Engineer: How does a small helical binder grip a surface that mixes charged side chains with exposed greasy and aromatic ones? That is the problem at this largely helical site on a seed-plant ribosomal protein L18e/L15P domain-containing protein.

The target sequence is: MSLTKRYVLKLFFSLKYITANVVDRNNGRIVSSASSVEAALKHGFECNRTCNAKAAAVVGEVLAMRIKVEGVPQIHCNVKKELDKGLKNHTKIWALITALRNGGIKIVDDSVL

The starting 70-residue minibinder is: QLPFSDQYYEELDEIGERYNARGEAVERAGSPDEKAQIDRLFREQDRELEELLARYRRQRAERLAREQNQ

Here is the predicted structure of the unmutated complex.
């Protein structure tokens, strides 16, 4: 079955890391991913600074590059739902989303009618 | 390479901490209009974030213009 929103952004936040996944809902596979604690990124952060706004922006920038390499034309996200998951993560989610957009990624915000 | 200075990201974290504290106070109060108050805090936070970004973008544009004239 072909879905109207095929590629979906899923965000995960903990006290220690930030992970962003782009999921292809047609087959359940993760087609692009970035994490603040992945080997390619963690050595560029100061110790214990893998879950702040800068880390979120770096994850977003890296994910934007990877989305373009995969040729994904646009991603869907319920931005309000993601932002409403927790007051403490609001600015980090905002910074990650802003970095994706700055990287040229088309984000379809499912929270807008 | 990120287009924003470390200062910009530190200011983002400061905004987040301030609004986290305001949100926690609203939740502790437990008023009947809590949901409306939290929604207002999200809108106000977003406005501050957009204003911060706009300020940084203006500063970056001015710096690039000066470099272009050298």
């Amino acid at each position: 079955m072909s879905l109207t929103k095929r590629y979906v952004l899923k965000l995960f936040f903990s006290l220690k890391y930030i992970t962003a996944n782009v999921v292809d809902r047609n087959n359940g596979r993760i087609v692009s991913s970035a994490s603040s604690v992945e080997a390619a990124l963690k050595h560029g952060f100061e110790c214990n600074r893998t879950c702040n706004a800068k880390a979120a922006a770096v994850v977003g920038e890296v994910l934007a590059m990877r989305i373009k390499v995969e040729g994904v034309p646009q991603i869907h996200c319920n931005v309000k739902k993601e932002l409403d998951k927790g007051l403490k993560n609001h600015t980090k989610i905002w910074a990650l989303i802003t970095a994706l957009r700055n990287g040229g990624i088309k984000i379809v915000d499912d929270s807008v009618l | 390479q990120l287009p924003f200075s470390d200062q910009y990201y530190e200011e983002l974290d400061e905004i987040g901490e301030r609004y986290n504290a305001r949100g926690e106070a609203v939740e502790r109060a437990g008023s009947p209009d809590e949901k409306a108050q939290i929604d207002r805090l999200f809108r106000e936070q977003d406005r501050e974030l957009e204003e911060l970004l706009a300020r940084y973008r203006r500063q970056r544009a001015e710096r690039l213009a000066r470099e272009q004239n050298q």

Analyst: All structures and binding effects here come from prediction, not from laboratory measurement. The binder's opening loop lies against target K54, A57, V58 and E61. Its first helix runs past target A53 and W94, and its second covers target L87, H90, T91 and W94. Each step is compared with the baseline, the best design so far.

Engineer: Does Y9P tend to improve or spoil binding?

Analyst: It is predicted to do neither. In the first helix, tyrosine rests on target K54 and A57, while proline keeps only K54. The opening loop loses some contacts, but binder D13 gains a hydrogen bond to target N52, perhaps compensating.

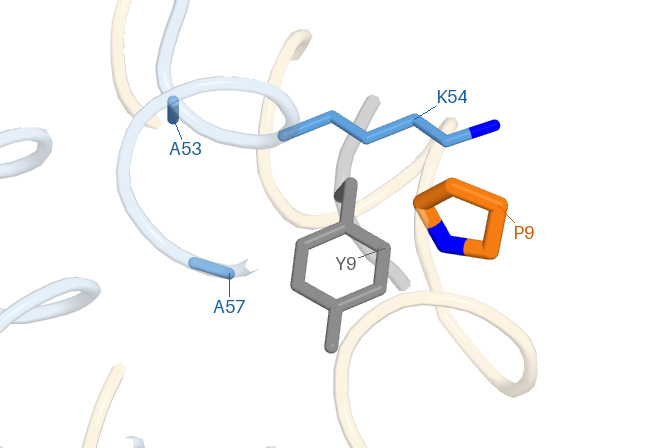
Y9P beside target A53, K54 and A57, with the old side chain gray, the new one orange and target residues blue. Only one of the repeated predictions is pictured each time, with dashes for its possible hydrogen bonds; the description keeps to bonds found in a majority of the models.

Engineer: Following E50R, how does the binder compare with the baseline?

Analyst: It is expected to bind comparably. Either side chain only grazes target W94 from the second helix, which may explain why reversing the charge matters little.

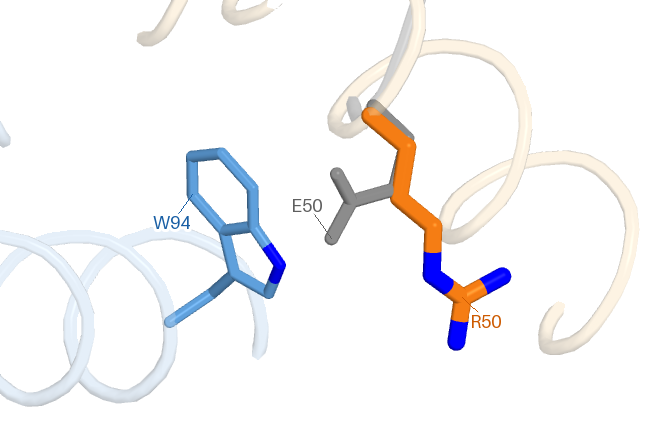
E50R with target W94.

Engineer: Does D46L leave binding better or worse?

Analyst: Worse, by prediction. This second-helix aspartate hydrogen-bonds to target H90. Leucine cannot, and the variant has no reliable placement, suggesting that a polar partner matters here.

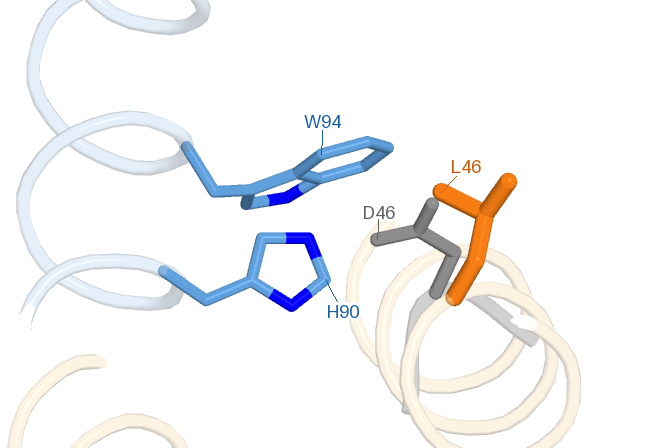
D46L with target H90 and W94.

Engineer: Does Y9D leave binding unchanged?

Analyst: No, predicted binding drops, and the binder's position becomes uncertain. Since proline is tolerated, losing the ring is an insufficient explanation. More likely, a charge is unwelcome against target A57 and the hydrocarbon stem of K54.

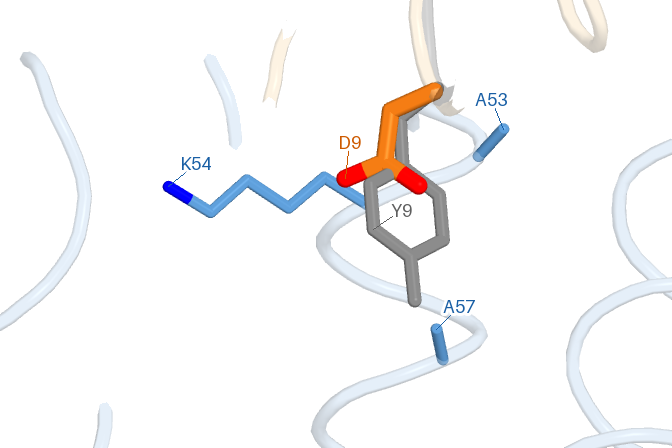
Y9D laid onto the earlier pose, with target A53, K54 and A57.

Engineer: Rate D39V: helps, hurts, or neutral?

Analyst: Neutral in the model. Neither side chain makes lasting contact with the target from this second-helix position.

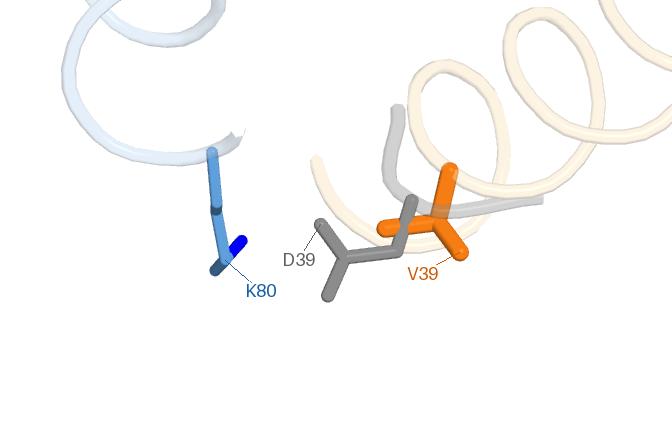
D39V with target K80.

Engineer: What does F4H tend to do to binding?

Analyst: Little, as computed. The loop phenylalanine brushes target N102, and histidine has no steady partner. The loop loses some grip while binder D13 gains a salt bridge to target R49, possibly an even trade.

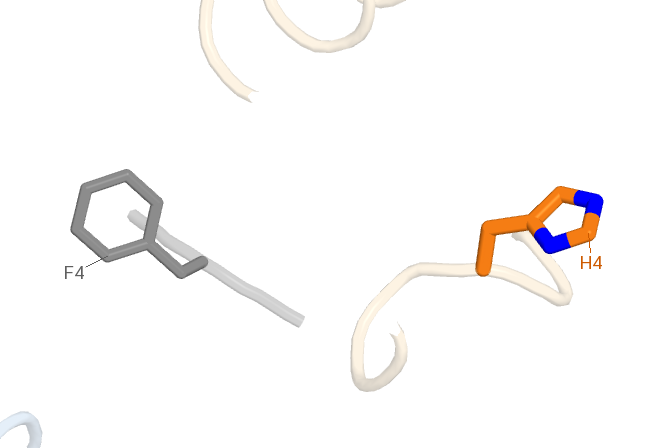
F4H, with the old binder laid onto the new pose and no target residue near enough to draw.

Engineer: How does G16F compare with the baseline?

Analyst: It is predicted to bind worse, with no dependable pose. This first-helix glycine lies just within reach of target T91, and a phenyl ring probably cannot fit there.

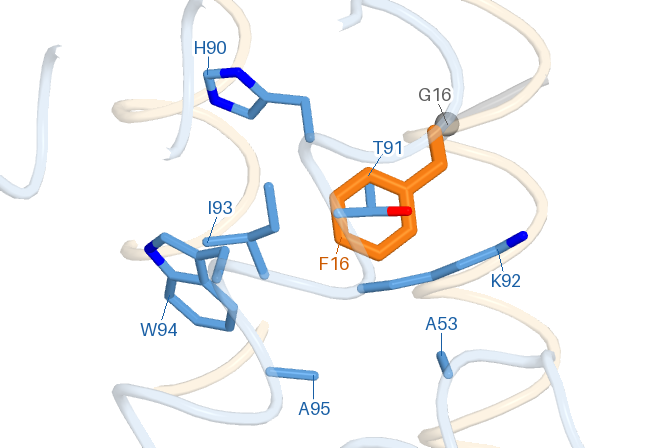
G16F laid onto the earlier pose, with target residues including H90, T91 and W94.

Engineer: Is binding better or worse with L53V?

Analyst: Worse in the model. The second-helix leucine leans on target W94, whereas the valine variant finds no convincing placement. Valine may be too short to maintain that nonpolar contact.

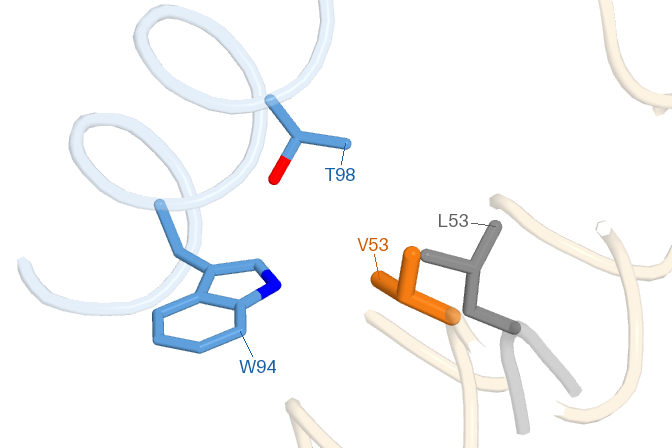
L53V with target W94 and T98.

Engineer: Does L2K/G16T leave binding unchanged?

Analyst: No, computed binding falls and the pose is uncertain. Binder L2 nestles among target K54, A57, V58 and E61, where lysine would bring charge into a largely nonpolar contact. Threonine might crowd target T91. Either substitution could be responsible.

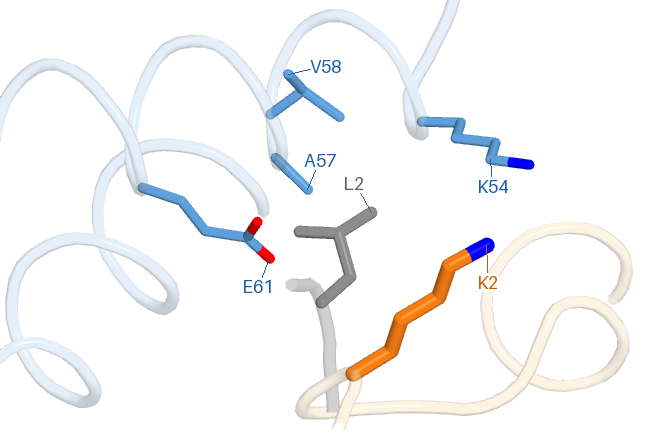
L2K with target K54, A57, V58 and E61.

Engineer: Does L53T help, hurt, or neither?

Analyst: It is predicted to help greatly, and becomes the baseline. Threonine replaces leucine's nonpolar contact with a hydrogen bond to target W94. Binder E50 settles against that ring, although binder L12 leaves it and binder R57 loses its bond to target N102. Valine has nearly the same shape and fares worse, so the hydroxyl is the likely difference.

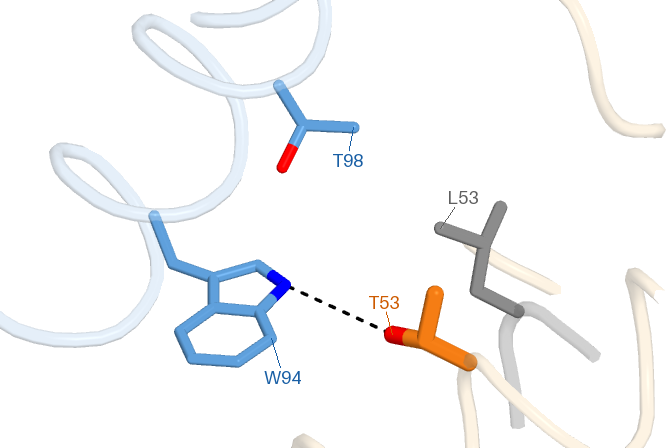
L53T with target W94 and T98.

Engineer: Does D13M tend to improve or spoil binding?

Analyst: The prediction is that it spoils it. Methionine touches target N52, A53 and K54 from the first helix, but cannot keep aspartate's hydrogen bond to the A53 backbone. The opening loop also loses contacts with target A57 and E61. The added greasy surface apparently does not repay these losses.

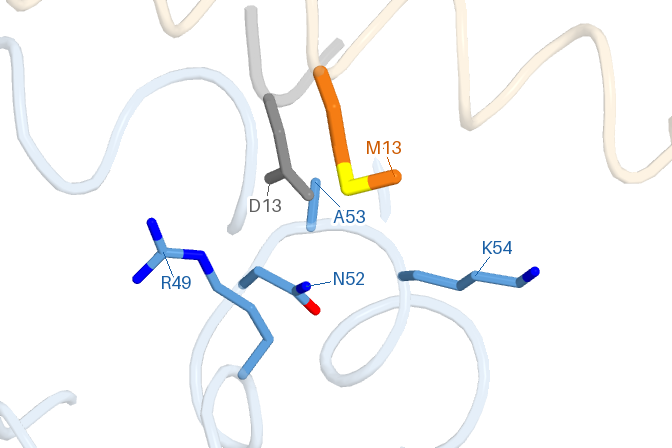
D13M with target R49, N52, A53 and K54.

Engineer: Following F42Y, how does the binder compare?

Analyst: It is expected to bind better, so the substitution is kept. The second-helix ring still lies against target D84, G86, L87 and H90, and the new hydroxyl comes within hydrogen-bonding reach of the backbone at D84, G86 and L87. Adding polar bonds without sacrificing packing plausibly explains the gain.

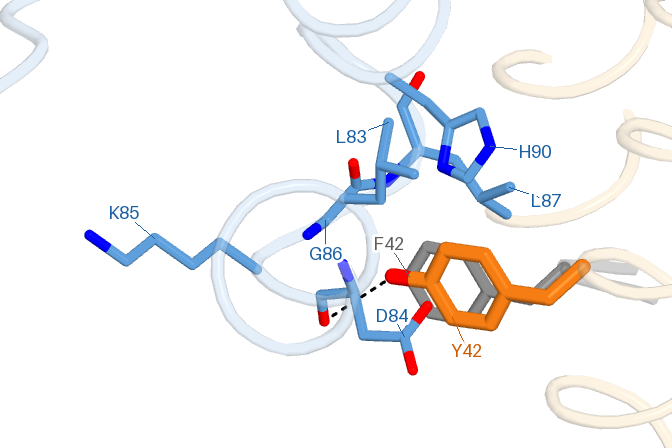
F42Y with target D84, G86, L87 and H90.

Engineer: Does F4L leave binding better or worse?

Analyst: Worse, as modelled. Leucine loses the faint touch on target N102, and binder L2 slips from target K54, A57 and V58. Histidine also loosens the loop without a penalty, so the contacts do not fully explain this.

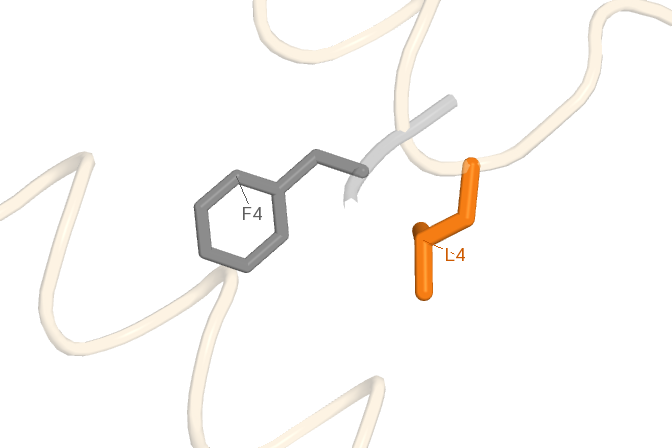
F4L, with the old binder laid onto the new pose and no target residue near enough to draw.

Engineer: Is binding unchanged by D46S?

Analyst: Yes, predicted binding is about equal. Serine keeps the hydrogen bond to target H90, though binder Y42 loses some backbone bonds and binder Y8 gains a bond to target W94. Set beside leucine, this suggests position 46 needs hydrogen bonding more than charge. Aspartate stays.

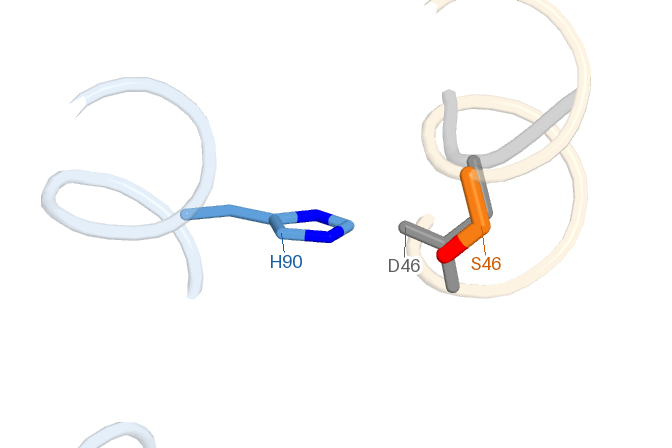
D46S with target H90.

Engineer: How do you rate L12R/Q45M?

Analyst: It is predicted to hurt badly, leaving no trustworthy pose. Binder L12 rests on target A53, and binder Q45 on target H90. A long, charged arginine may suit leucine's nonpolar seat poorly, but its effect cannot be separated from methionine's.

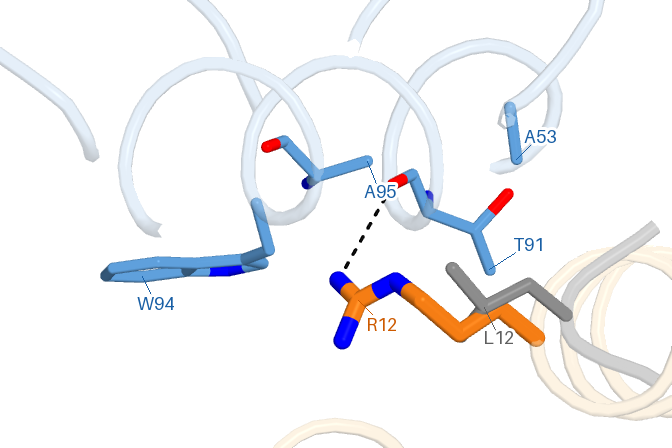
L12R with target A53, T91, W94 and A95.

Engineer: Does E50I tend to improve or spoil binding?

Analyst: Neither, in the model. Isoleucine lies against target W94 as glutamate does. Together with the arginine result, this suggests an undemanding position.

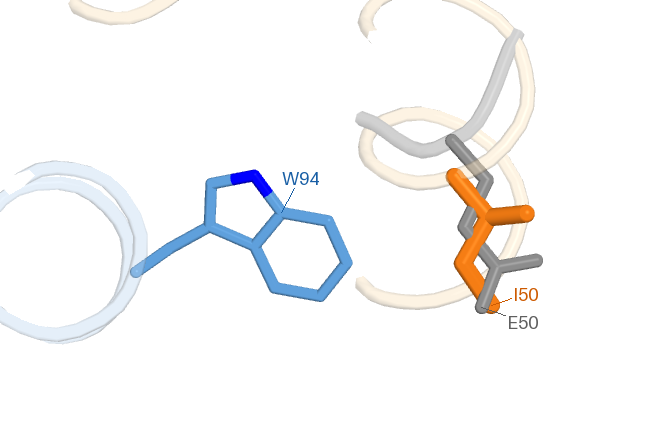
E50I with target W94.

Engineer: How does Q45I/L49T compare with the baseline?

Analyst: It is predicted to bind better, and both substitutions are carried forward. In the second helix, isoleucine extends glutamine's contact with target H90 to L87 and T91. The smaller threonine gives up target T91 but keeps W94, and binder Y8 gains a hydrogen bond to that tryptophan. The pair may share the surface more snugly, though neither can be credited alone.

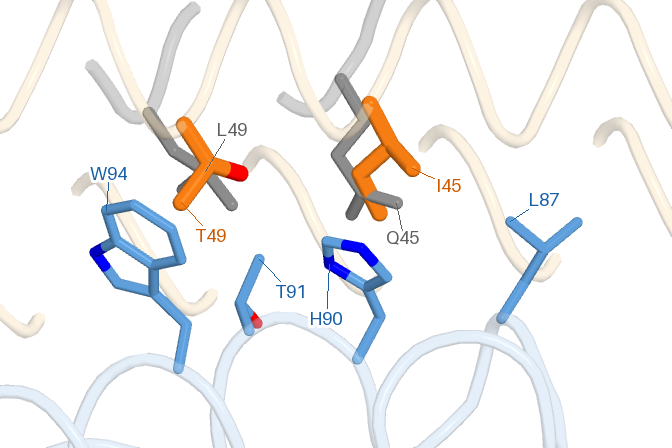
Q45I/L49T with target L87, H90, T91 and W94.

Engineer: Is binding better or worse after Y8Q?

Analyst: Worse, by prediction. Glutamine loses the first-helix tyrosine's hydrogen bond to target W94 and finds no steady replacement, while binder L12 leaves target A53. New loop contacts around target N102 apparently do not compensate.

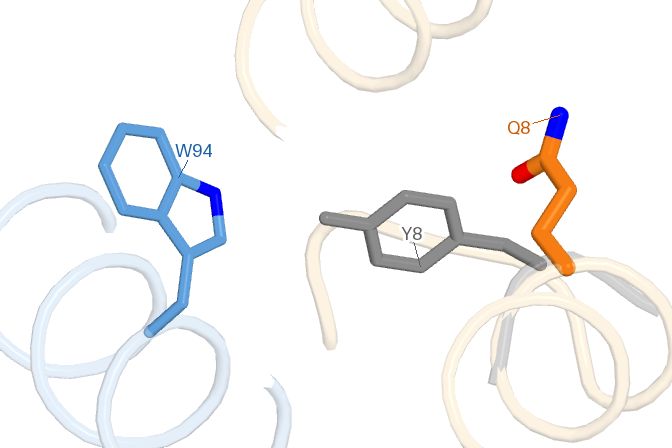
Y8Q with target W94.

Engineer: Which design is best overall?

Analyst: The one carrying F42Y/Q45I/L49T/L53T. It has a confidently modelled interface and is predicted to bind far better than the start.

Its sequence is: QLPFSDQYYEELDEIGERYNARGEAVERAGSPDEKAQIDRLYREIDRETEELTARYRRQRAERLAREQNQ

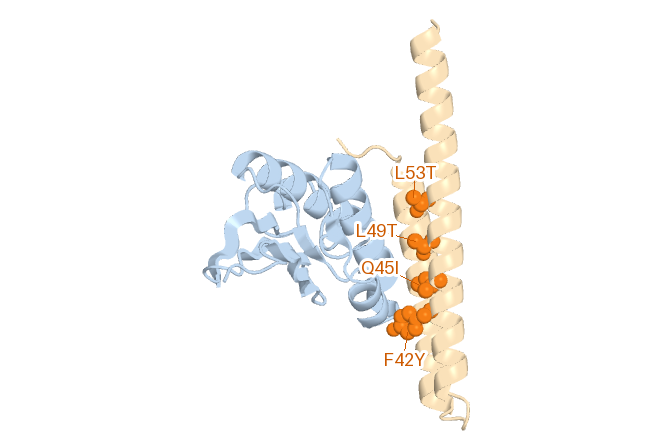
The final complex, with the target pale blue, the binder pale orange and side chains that differ from the start as orange spheres.

Engineer: What does this target want from a binder?

Analyst: The predictions favor surrounding target W94 with packing and hydroxyl groups, from binder Y8, L12, T49 and T53. Further along, they favor a tyrosine at binder position 42 reaching the target backbone around G86, and I45, paired with T49, covering target L87, H90 and T91. Binder position 46 suits a small hydrogen-bonding partner for target H90, and position 13 an aspartate for the target A53 backbone. Binder L2 and Y9 cover the patch around target K54 and A57, beside the salt bridge from binder D6 to target K54.

Binder positions 39 and 50 look tolerant. The predictions disfavor bulk at binder position 16, aspartate at 9, leucine at 4, glutamine at 8, valine at 53, and purely greasy replacements at 13 and 46. Positive charge at 2 or 12 is also suspect, though each appears only alongside another substitution.